# Fitting a minibinder to FlgN, edit by edit

A tryptophan, with the largest ring system an amino acid can offer, marks one end of this binding site. It belongs to FlgN, a flagellar export chaperone from Desulfobotulus sp., and shares a mostly helical surface with greasy patches and charged side chains.

The target, possibly one domain of the full protein: MTLIAELVALYAEKNTCFERLLIILEKEGEVLKTGNVAPLWSMAEEKQAVAGGIMAIRERIVRAMEQAGRSLDMPTGTFRTDLLIQRLSHAEAADLEPYVLRTAALKQQVRAAADANLGYLR

The starting 88-residue minibinder: SKLPYLTKAIISTFFVKFMLLLEKENITEELRKEVEEAKKEMEEKFGPIEEKLKKELSEEEIKKLKEELAESIDEVLEMVEELEKKMQ

Backbone model:
Amino acid sequence: MTLIAELVALYAEKNTCFERLLIILEKEGEVLKTGNVAPLWSMAEEKQAVAGGIMAIRERIVRAMEQAGRSLDMPTGTFRTDLLIQRLSHAEAADLEPYVLRTAALKQQVRAAADANLGYLR
Amino acid sequence: SKLPYLTKAIISTFFVKFMLLLEKENITEELRKEVEEAKKEMEEKFGPIEEKLKKELSEEEIKKLKEELAESIDEVLEMVEELEKKMQ
């Protein structure tokens, strides 16, 4: 598997996790509106597990770049998309771009859903 | 009481927001330092509280933790909002 094929697969997996996270947050919002709090515990555990999975995928991306000799200088626990893109050829960056754009859109939606749910909780 | 469930929802939702903050498209060095500081503060308060909520649930302990968490959430939410404004 080429580096870019591996990165595309990792980004696709990360985007699937973001999509699942958005579904959980939207369902949580509906539960909060009903006042029936019983489902919230399992939803919270799932949110945390999926978010942890996203962070693990970020680490796998960093390791894939290191193994290909394109080390990223990222502080532990952070992930900078701009550093990743800078270490890719133009053709590789073009192949990854749709997935990066999808990630950015999903992050905005997840943030909005999280903020809405915190509004119900406050 | 509903408090343990609501506290769990708050903590987990905040965990999601923290995860979002740690993945930035265009992070400056100053923003990176702020993220590292926020992460340290969260680990000092967030992880132990979450672990205890999962394993150690009494209504009295949860009530006390929720009061402490509310103060901590306000401080960290202001930081997260400030960092997100810098990205926009």

All structures and binding outcomes here come from computation, not experiment. The binder has three helices and initially makes contact through helix 1 and the following loop. Each design edits the best binder so far, called the working design, and is compared with it.

## 1. Lys8Val/Asp74Gln

Binder Lys8 rests against the target's Trp41 and Ala44, while Asp74 has no steady contact. Does Lys8Val/Asp74Gln raise, lower or preserve binding?

Prediction: It preserves it, and the starting design stays. Val8 keeps both partners and Gln74 finds none, suggesting that lysine's charge is dispensable here.

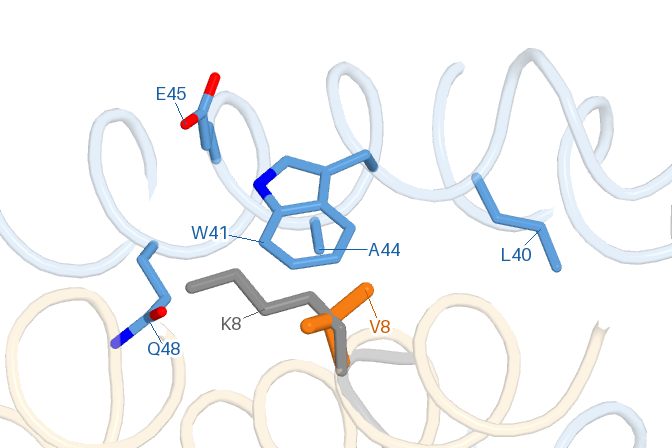
Lys8Val near target Trp41 and Ala44, with the old side chain gray, the new one orange and target residues blue. Here and below, any dashes link polar atoms that lie close in one sampled model; some don't hold up in repeat predictions, and the text doesn't count them.

## 2. Leu6Ile

Binder Leu6 lies against the target's Val37 and Leu121. Does Leu6Ile outperform the working design?

Prediction: No, they are on par, so leucine stays. Ile6 gives up Val37 but keeps Leu121, apparently enough for this greasy patch.

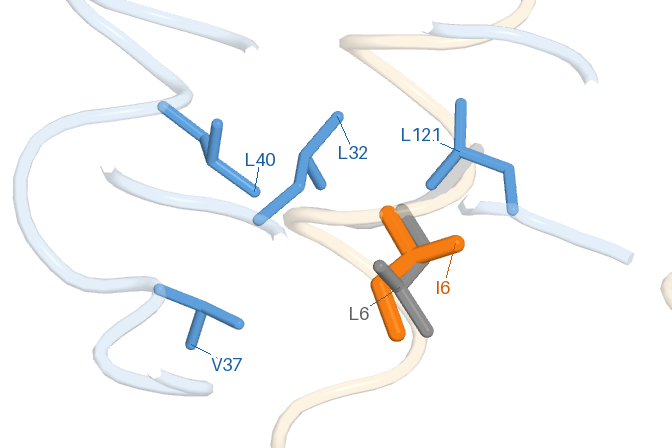
Leu6Ile beside target Val37 and Leu121.

## 3. Glu84Lys

Binder Glu84, in helix 3, has no lasting partner on the target. Is Glu84Lys a help, a hindrance or neither?

Prediction: Neither, and it is not kept. Lys84 also stays clear of the target, which probably makes the charge reversal harmless.

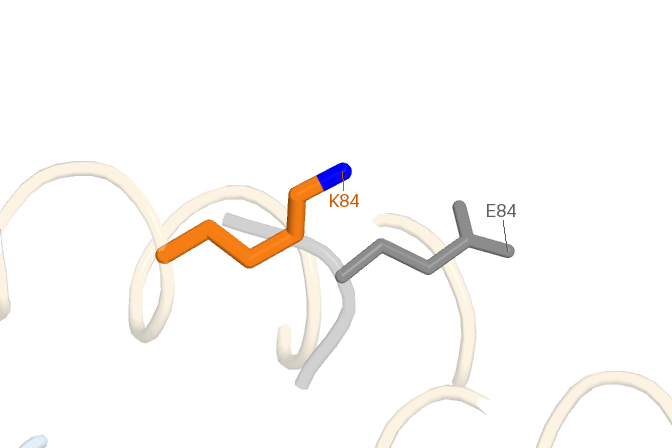
Glu84Lys, with the old binder laid onto the new pose and no target residue close enough to draw.

## 4. Leu6Pro

Back to binder Leu6 and its target partners, Val37 and Leu121. Does Leu6Pro damage the interface?

Prediction: Yes, binding likely suffers, and the edit is dropped. Pro6 only grazes the target's Leu40. Unlike isoleucine, proline loses Leu121, and its lack of a backbone NH may also disturb helix 1.

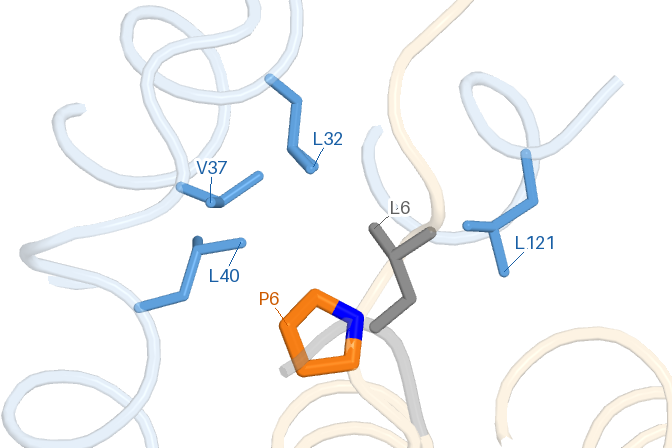
Leu6Pro near target Val37, Leu40 and Leu121.

## 5. Lys45His

Binder Lys45, in helix 2, makes no steady contact. Does the Lys45His variant hold the target more tightly?

Prediction: Seemingly yes, and it becomes the working design. His45 brushes the target's Leu118 and Arg122, where a mostly neutral ring may be more welcome than a positive lysine.

Other contacts shift too, some fading as new ones form. Binder Glu34 gains a salt bridge to target Arg111, binder Leu69 meets target Trp41, and binder Glu75 hydrogen-bonds to target Gln48.

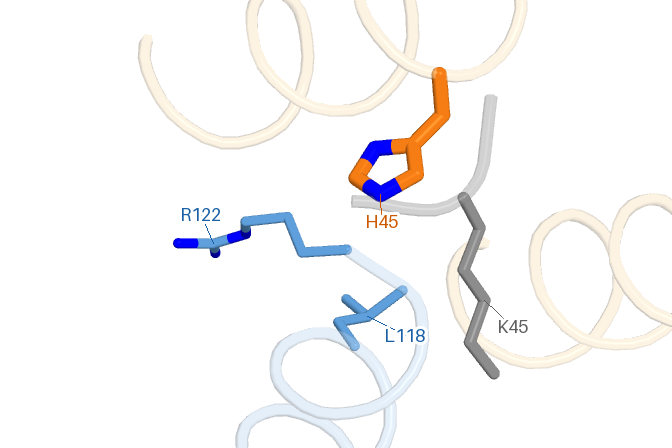
Lys45His beside target Leu118 and Arg122, with the old binder laid onto the new pose.

## 6. Lys2Val/Val16Trp

Binder Lys2 touches the target's Val37 and hydrogen-bonds to its Gly35 backbone, while Val16 sits against target Leu21. Does Lys2Val/Val16Trp raise, lower or preserve binding?

Prediction: It lowers it sharply and is discarded. No reliable bound structure emerges. Tryptophan may be too bulky for the middle of the interface, and valine's side chain cannot hydrogen-bond, but neither edit is tested alone.

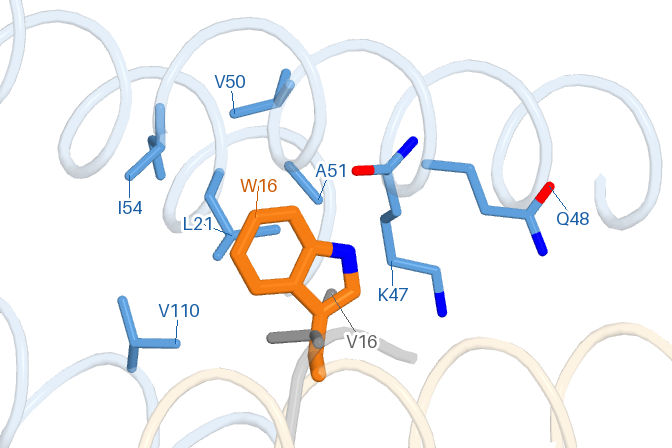
Val16Trp among target Leu21, Lys47, Ala51 and Ile54.

## 7. Phe14Tyr

Binder Phe14 leans on the target's Leu118. Does Phe14Tyr beat the working design?

Prediction: No, it underperforms, so phenylalanine stays. Tyr14 still reaches Leu118, but its hydroxyl may be poorly accommodated in nonpolar surroundings. The recently gained contacts of binder Glu34, Leu69 and Glu75 also disappear.

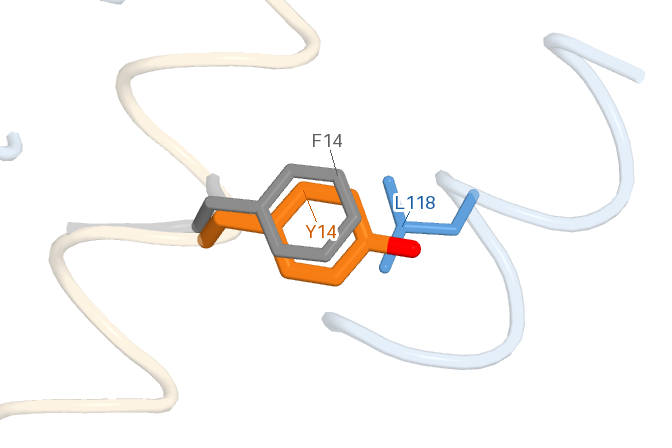
Phe14Tyr beside target Leu118.

## 8. Glu68Met

In helix 3, binder Glu68 lies against the target's Trp41. Is Glu68Met a help, a hindrance or neither?

Prediction: A hindrance, and it is set aside. Met68 finds no steady partner, and binder Glu75 loses its bond to target Gln48. A greasier side chain seems no use if it fails to settle on the ring.

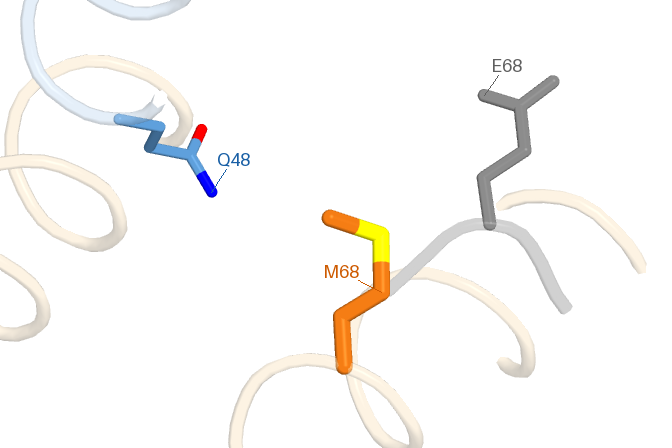
Glu68Met near target Gln48, with the old binder laid onto the new pose.

## 9. Phe14Met

Binder Phe14 again, resting on target Leu118. Does Phe14Met harm the interface?

Prediction: No, binding likely holds, though the edit is not adopted. Met14 keeps Leu118, suggesting that nonpolar character matters more than a ring. The binder's Glu34, Leu69 and Glu75 contacts vanish here too, so their loss alone cannot explain a setback.

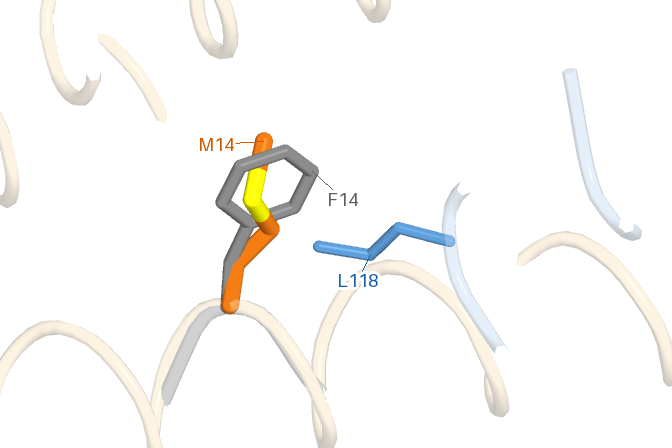
Phe14Met beside target Leu118.

## 10. Glu75Arg

Binder Glu75 hydrogen-bonds to the target's Gln48. Does the Glu75Arg variant grip more tightly?

Prediction: Seemingly not; its grip loosens, and glutamate stays. Arg75 has no lasting contact. Glutamate can accept a hydrogen bond from glutamine's amide, a role that arginine, a donor, presumably cannot fill.

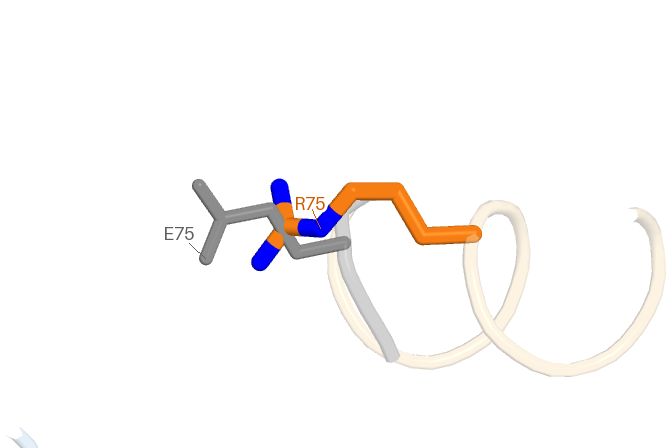
Glu75Arg, with the old binder laid onto the new pose and no target residue within drawing range.

## 11. Tyr5Phe

Binder Tyr5 nestles among the target's Val37, Ala38, Leu40 and Trp41. Does Tyr5Phe raise, lower or preserve binding?

Prediction: It lowers it, so tyrosine remains. Phe5 loses Ala38 and keeps the rest. The hydroxyl may extend the ring's reach, but it makes no evident hydrogen bond to the target, so the cause is uncertain.

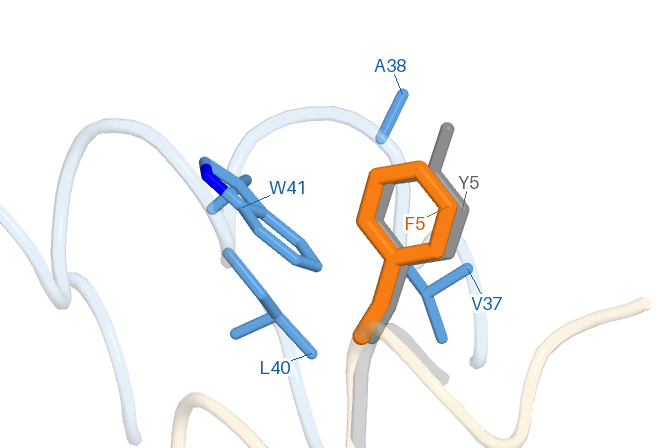
Tyr5Phe among target Val37, Ala38, Leu40 and Trp41.

## 12. Ala9Gly/Glu75Arg

Binder Ala9 touches target Leu121, and Glu75 bonds to target Gln48. Does Ala9Gly/Glu75Arg outperform the working design?

Prediction: No, it falls short and is dropped. Gly9 only skims the target's Glu28, Lys47 and Leu121, and Arg75 again has no partner. Glycine tends to weaken helices, but Glu75Arg is unfavorable alone, so glycine's share is unclear.

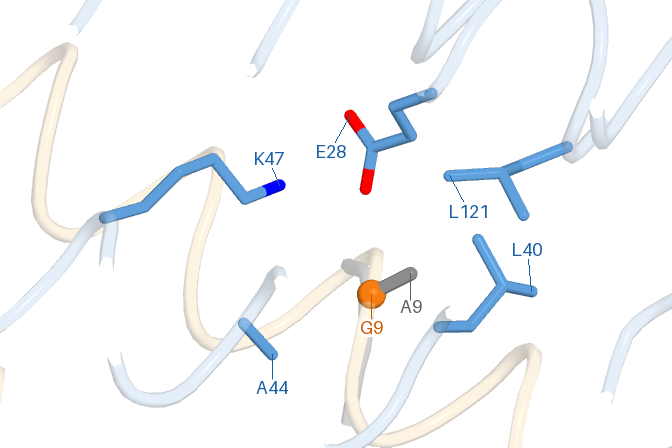
Ala9Gly near target Glu28, Lys47 and Leu121.

## 13. Glu25Thr

In the loop after helix 1, binder Glu25 touches target Thr81 and hydrogen-bonds with target Arg80 and Asp82, despite sharing the latter's charge. Is Glu25Thr a help, a hindrance or neither?

Prediction: A hindrance, and it is left out. Thr25 keeps no steady contact. Losing the hold on this target loop apparently outweighs any relief from charge repulsion.

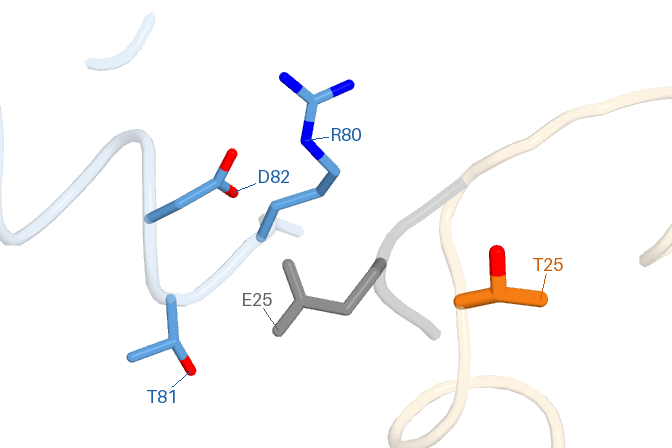
Glu25Thr beside target Arg80, Thr81 and Asp82.

## 14. Phe14Arg

Binder Phe14 still sits on target Leu118. Does Phe14Arg damage the interface?

Prediction: Yes, binding likely suffers badly, and the edit is rejected. Arg14 leaves Leu118 and brings a positive charge near the target's Arg122. Lost packing plus repulsion would explain why it fares worse than either tyrosine or methionine.

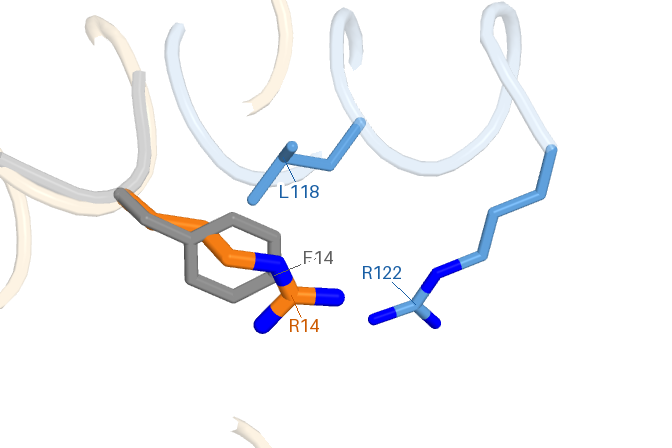
Phe14Arg near target Leu118 and Arg122.

## 15. Glu23Gln

Binder Glu23 forms a salt bridge with target Lys14, touches target Phe79 and bonds through its backbone to target Lys107. Does the Glu23Gln variant hold on more tightly?

Prediction: Seemingly not; its hold weakens, so glutamate stays. Gln23 keeps the backbone bond and meets target Ile54, but the salt bridge is gone. The two side chains have similar shapes, which points to charge as the useful feature.

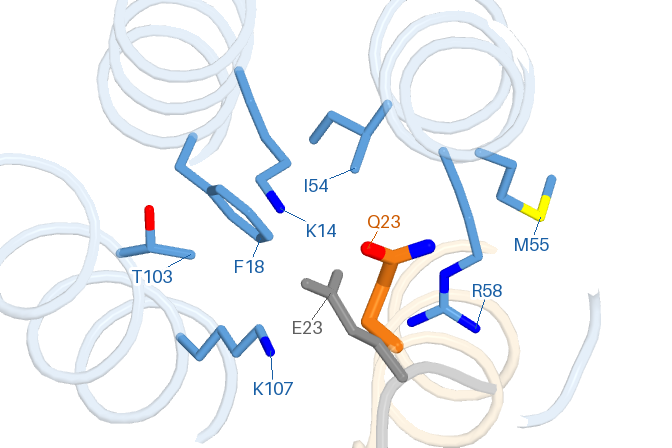
Glu23Gln among target Lys14, Ile54, Arg58 and Lys107.

## 16. Leu20Tyr

Binder Leu20 fits among the target's Phe18, Lys107, Val110 and Arg111. Does Leu20Tyr raise, lower or preserve binding?

Prediction: It lowers it and is not kept. Tyr20 retains Lys107 and Arg111 but loses the hydrophobic Phe18 and Val110. The long, flat ring probably cannot enter the recess that leucine fills.

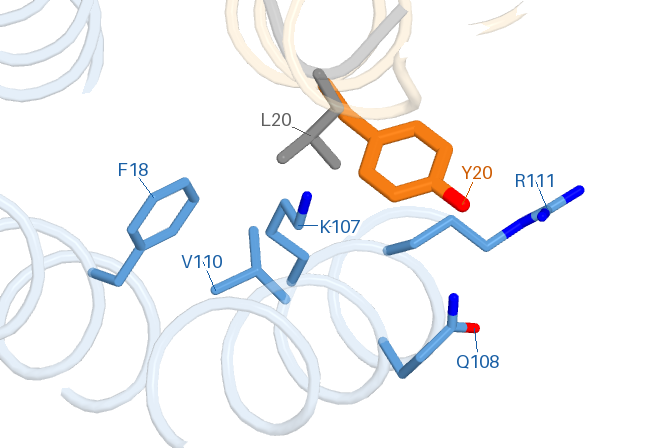
Leu20Tyr near target Phe18, Lys107, Val110 and Arg111.

## 17. Ile10Thr

Binder Ile10 presses against the target's Leu121. Does Ile10Thr outperform the working design?

Prediction: Yes, by a wide margin, and it becomes the new working design. Thr10 only brushes target Leu118 and Leu121. Meanwhile binder Thr13 regains a hydrogen bond to target Glu28, binder Leu22 meets target Met55, and binder Asn26 bonds to target Arg80.

A smaller side chain may let helix 1 settle differently. Still, other contacts are lost, and the Thr13 bond also appears in weaker designs, so the contacts do not fully explain the gain.

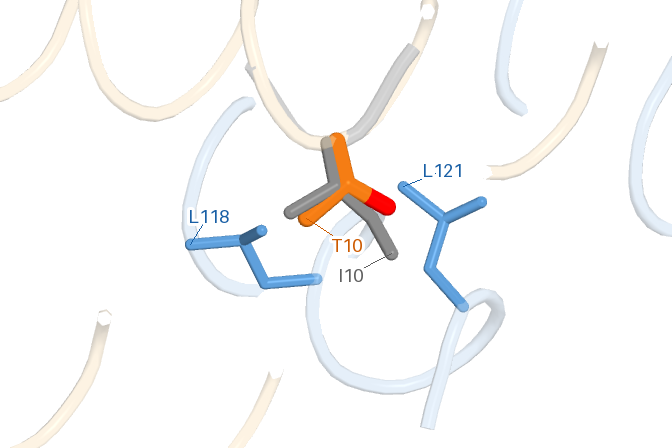
Ile10Thr beside target Leu118 and Leu121.

## 18. Glu23Met/Glu44Gln

Binder Glu23 now forms salt bridges with target Lys14 and Lys107, while Glu44 grazes target Arg122. Is Glu23Met/Glu44Gln a help, a hindrance or neither?

Prediction: A major hindrance, and both edits are dropped. Met23 lies against the target's Phe18, Ile54, Arg58 and Lys107 but cannot form salt bridges, and Gln44 has no steady contact. Together with Glu23Gln, this suggests that position 23 needs its charge, though Glu44Gln may share the blame.

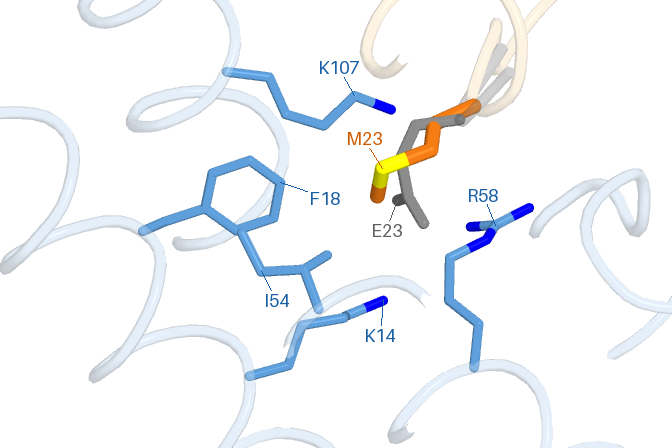
Glu23Met among target Lys14, Phe18, Ile54, Arg58 and Lys107.

## 19. Leu22Tyr/Met79Leu

Binder Leu22 and Met79 both touch target Met55, and Leu22's backbone bonds to target Arg58. Does Leu22Tyr/Met79Leu harm the interface?

Prediction: No, it likely benefits binding, and both edits are kept. Those contacts survive, Tyr22 adds packing against Arg58, and binder Phe15 returns to Met55. Aromatic rings often pair well with arginine, but the gain cannot be assigned to either edit alone.

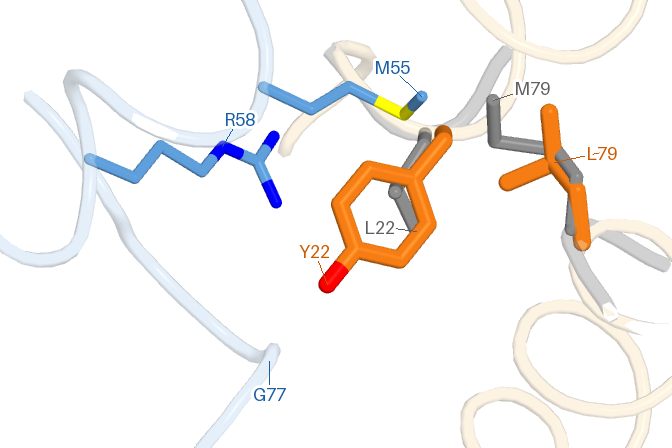
Leu22Tyr/Met79Leu near target Met55, Arg58 and Gly77.

## What this target wants

The best design carries Ile10Thr/Leu22Tyr/Lys45His/Met79Leu. It has a confidently modelled interface and is predicted to bind far better than the start.

Its sequence: SKLPYLTKATISTFFVKFMLLYEKENITEELRKEVEEAKKEMEEHFGPIEEKLKKELSEEEIKKLKEELAESIDEVLELVEELEKKMQ

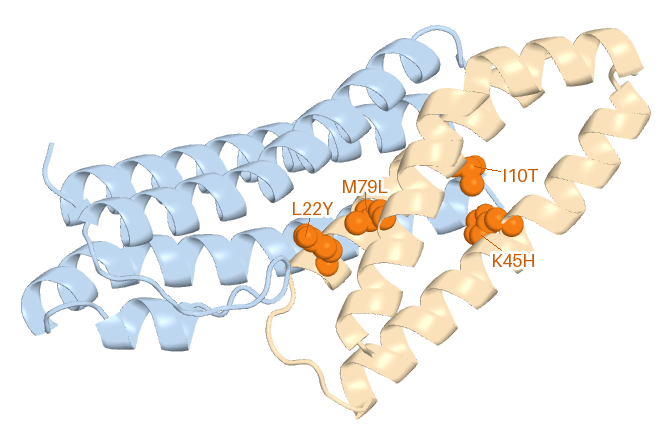
The final complex, with the target pale blue, the binder pale orange and side chains that differ from the start as orange spheres.

Helix 1 carries most of the interface. The predictions favor tyrosine at binder position 5 by target Trp41, leucine or isoleucine at 6, phenylalanine or methionine at 14 against target Leu118, and leucine at 20 by target Phe18 and Val110. At 10, threonine does much better than the larger isoleucine. Binder Thr13, Phe15, Lys17 and Met19 also make contact but go untested.

Around that core, the predictions favor glutamates: at 23 facing the target's Lys14 and Arg58, at 25 on its loop, at 68 on its Trp41 and at 75 opposite its Gln48. They also favor histidine at 45 and the combination of Tyr22 and Leu79 around target Met55.

The choices predicted to weaken binding are proline at 6, tyrosine at 14 or 20, a neutral residue at 23, arginine at 75 and, especially, arginine at 14 near target Arg122. A bulky residue at 16 is suspect too, though it is tried only alongside another edit.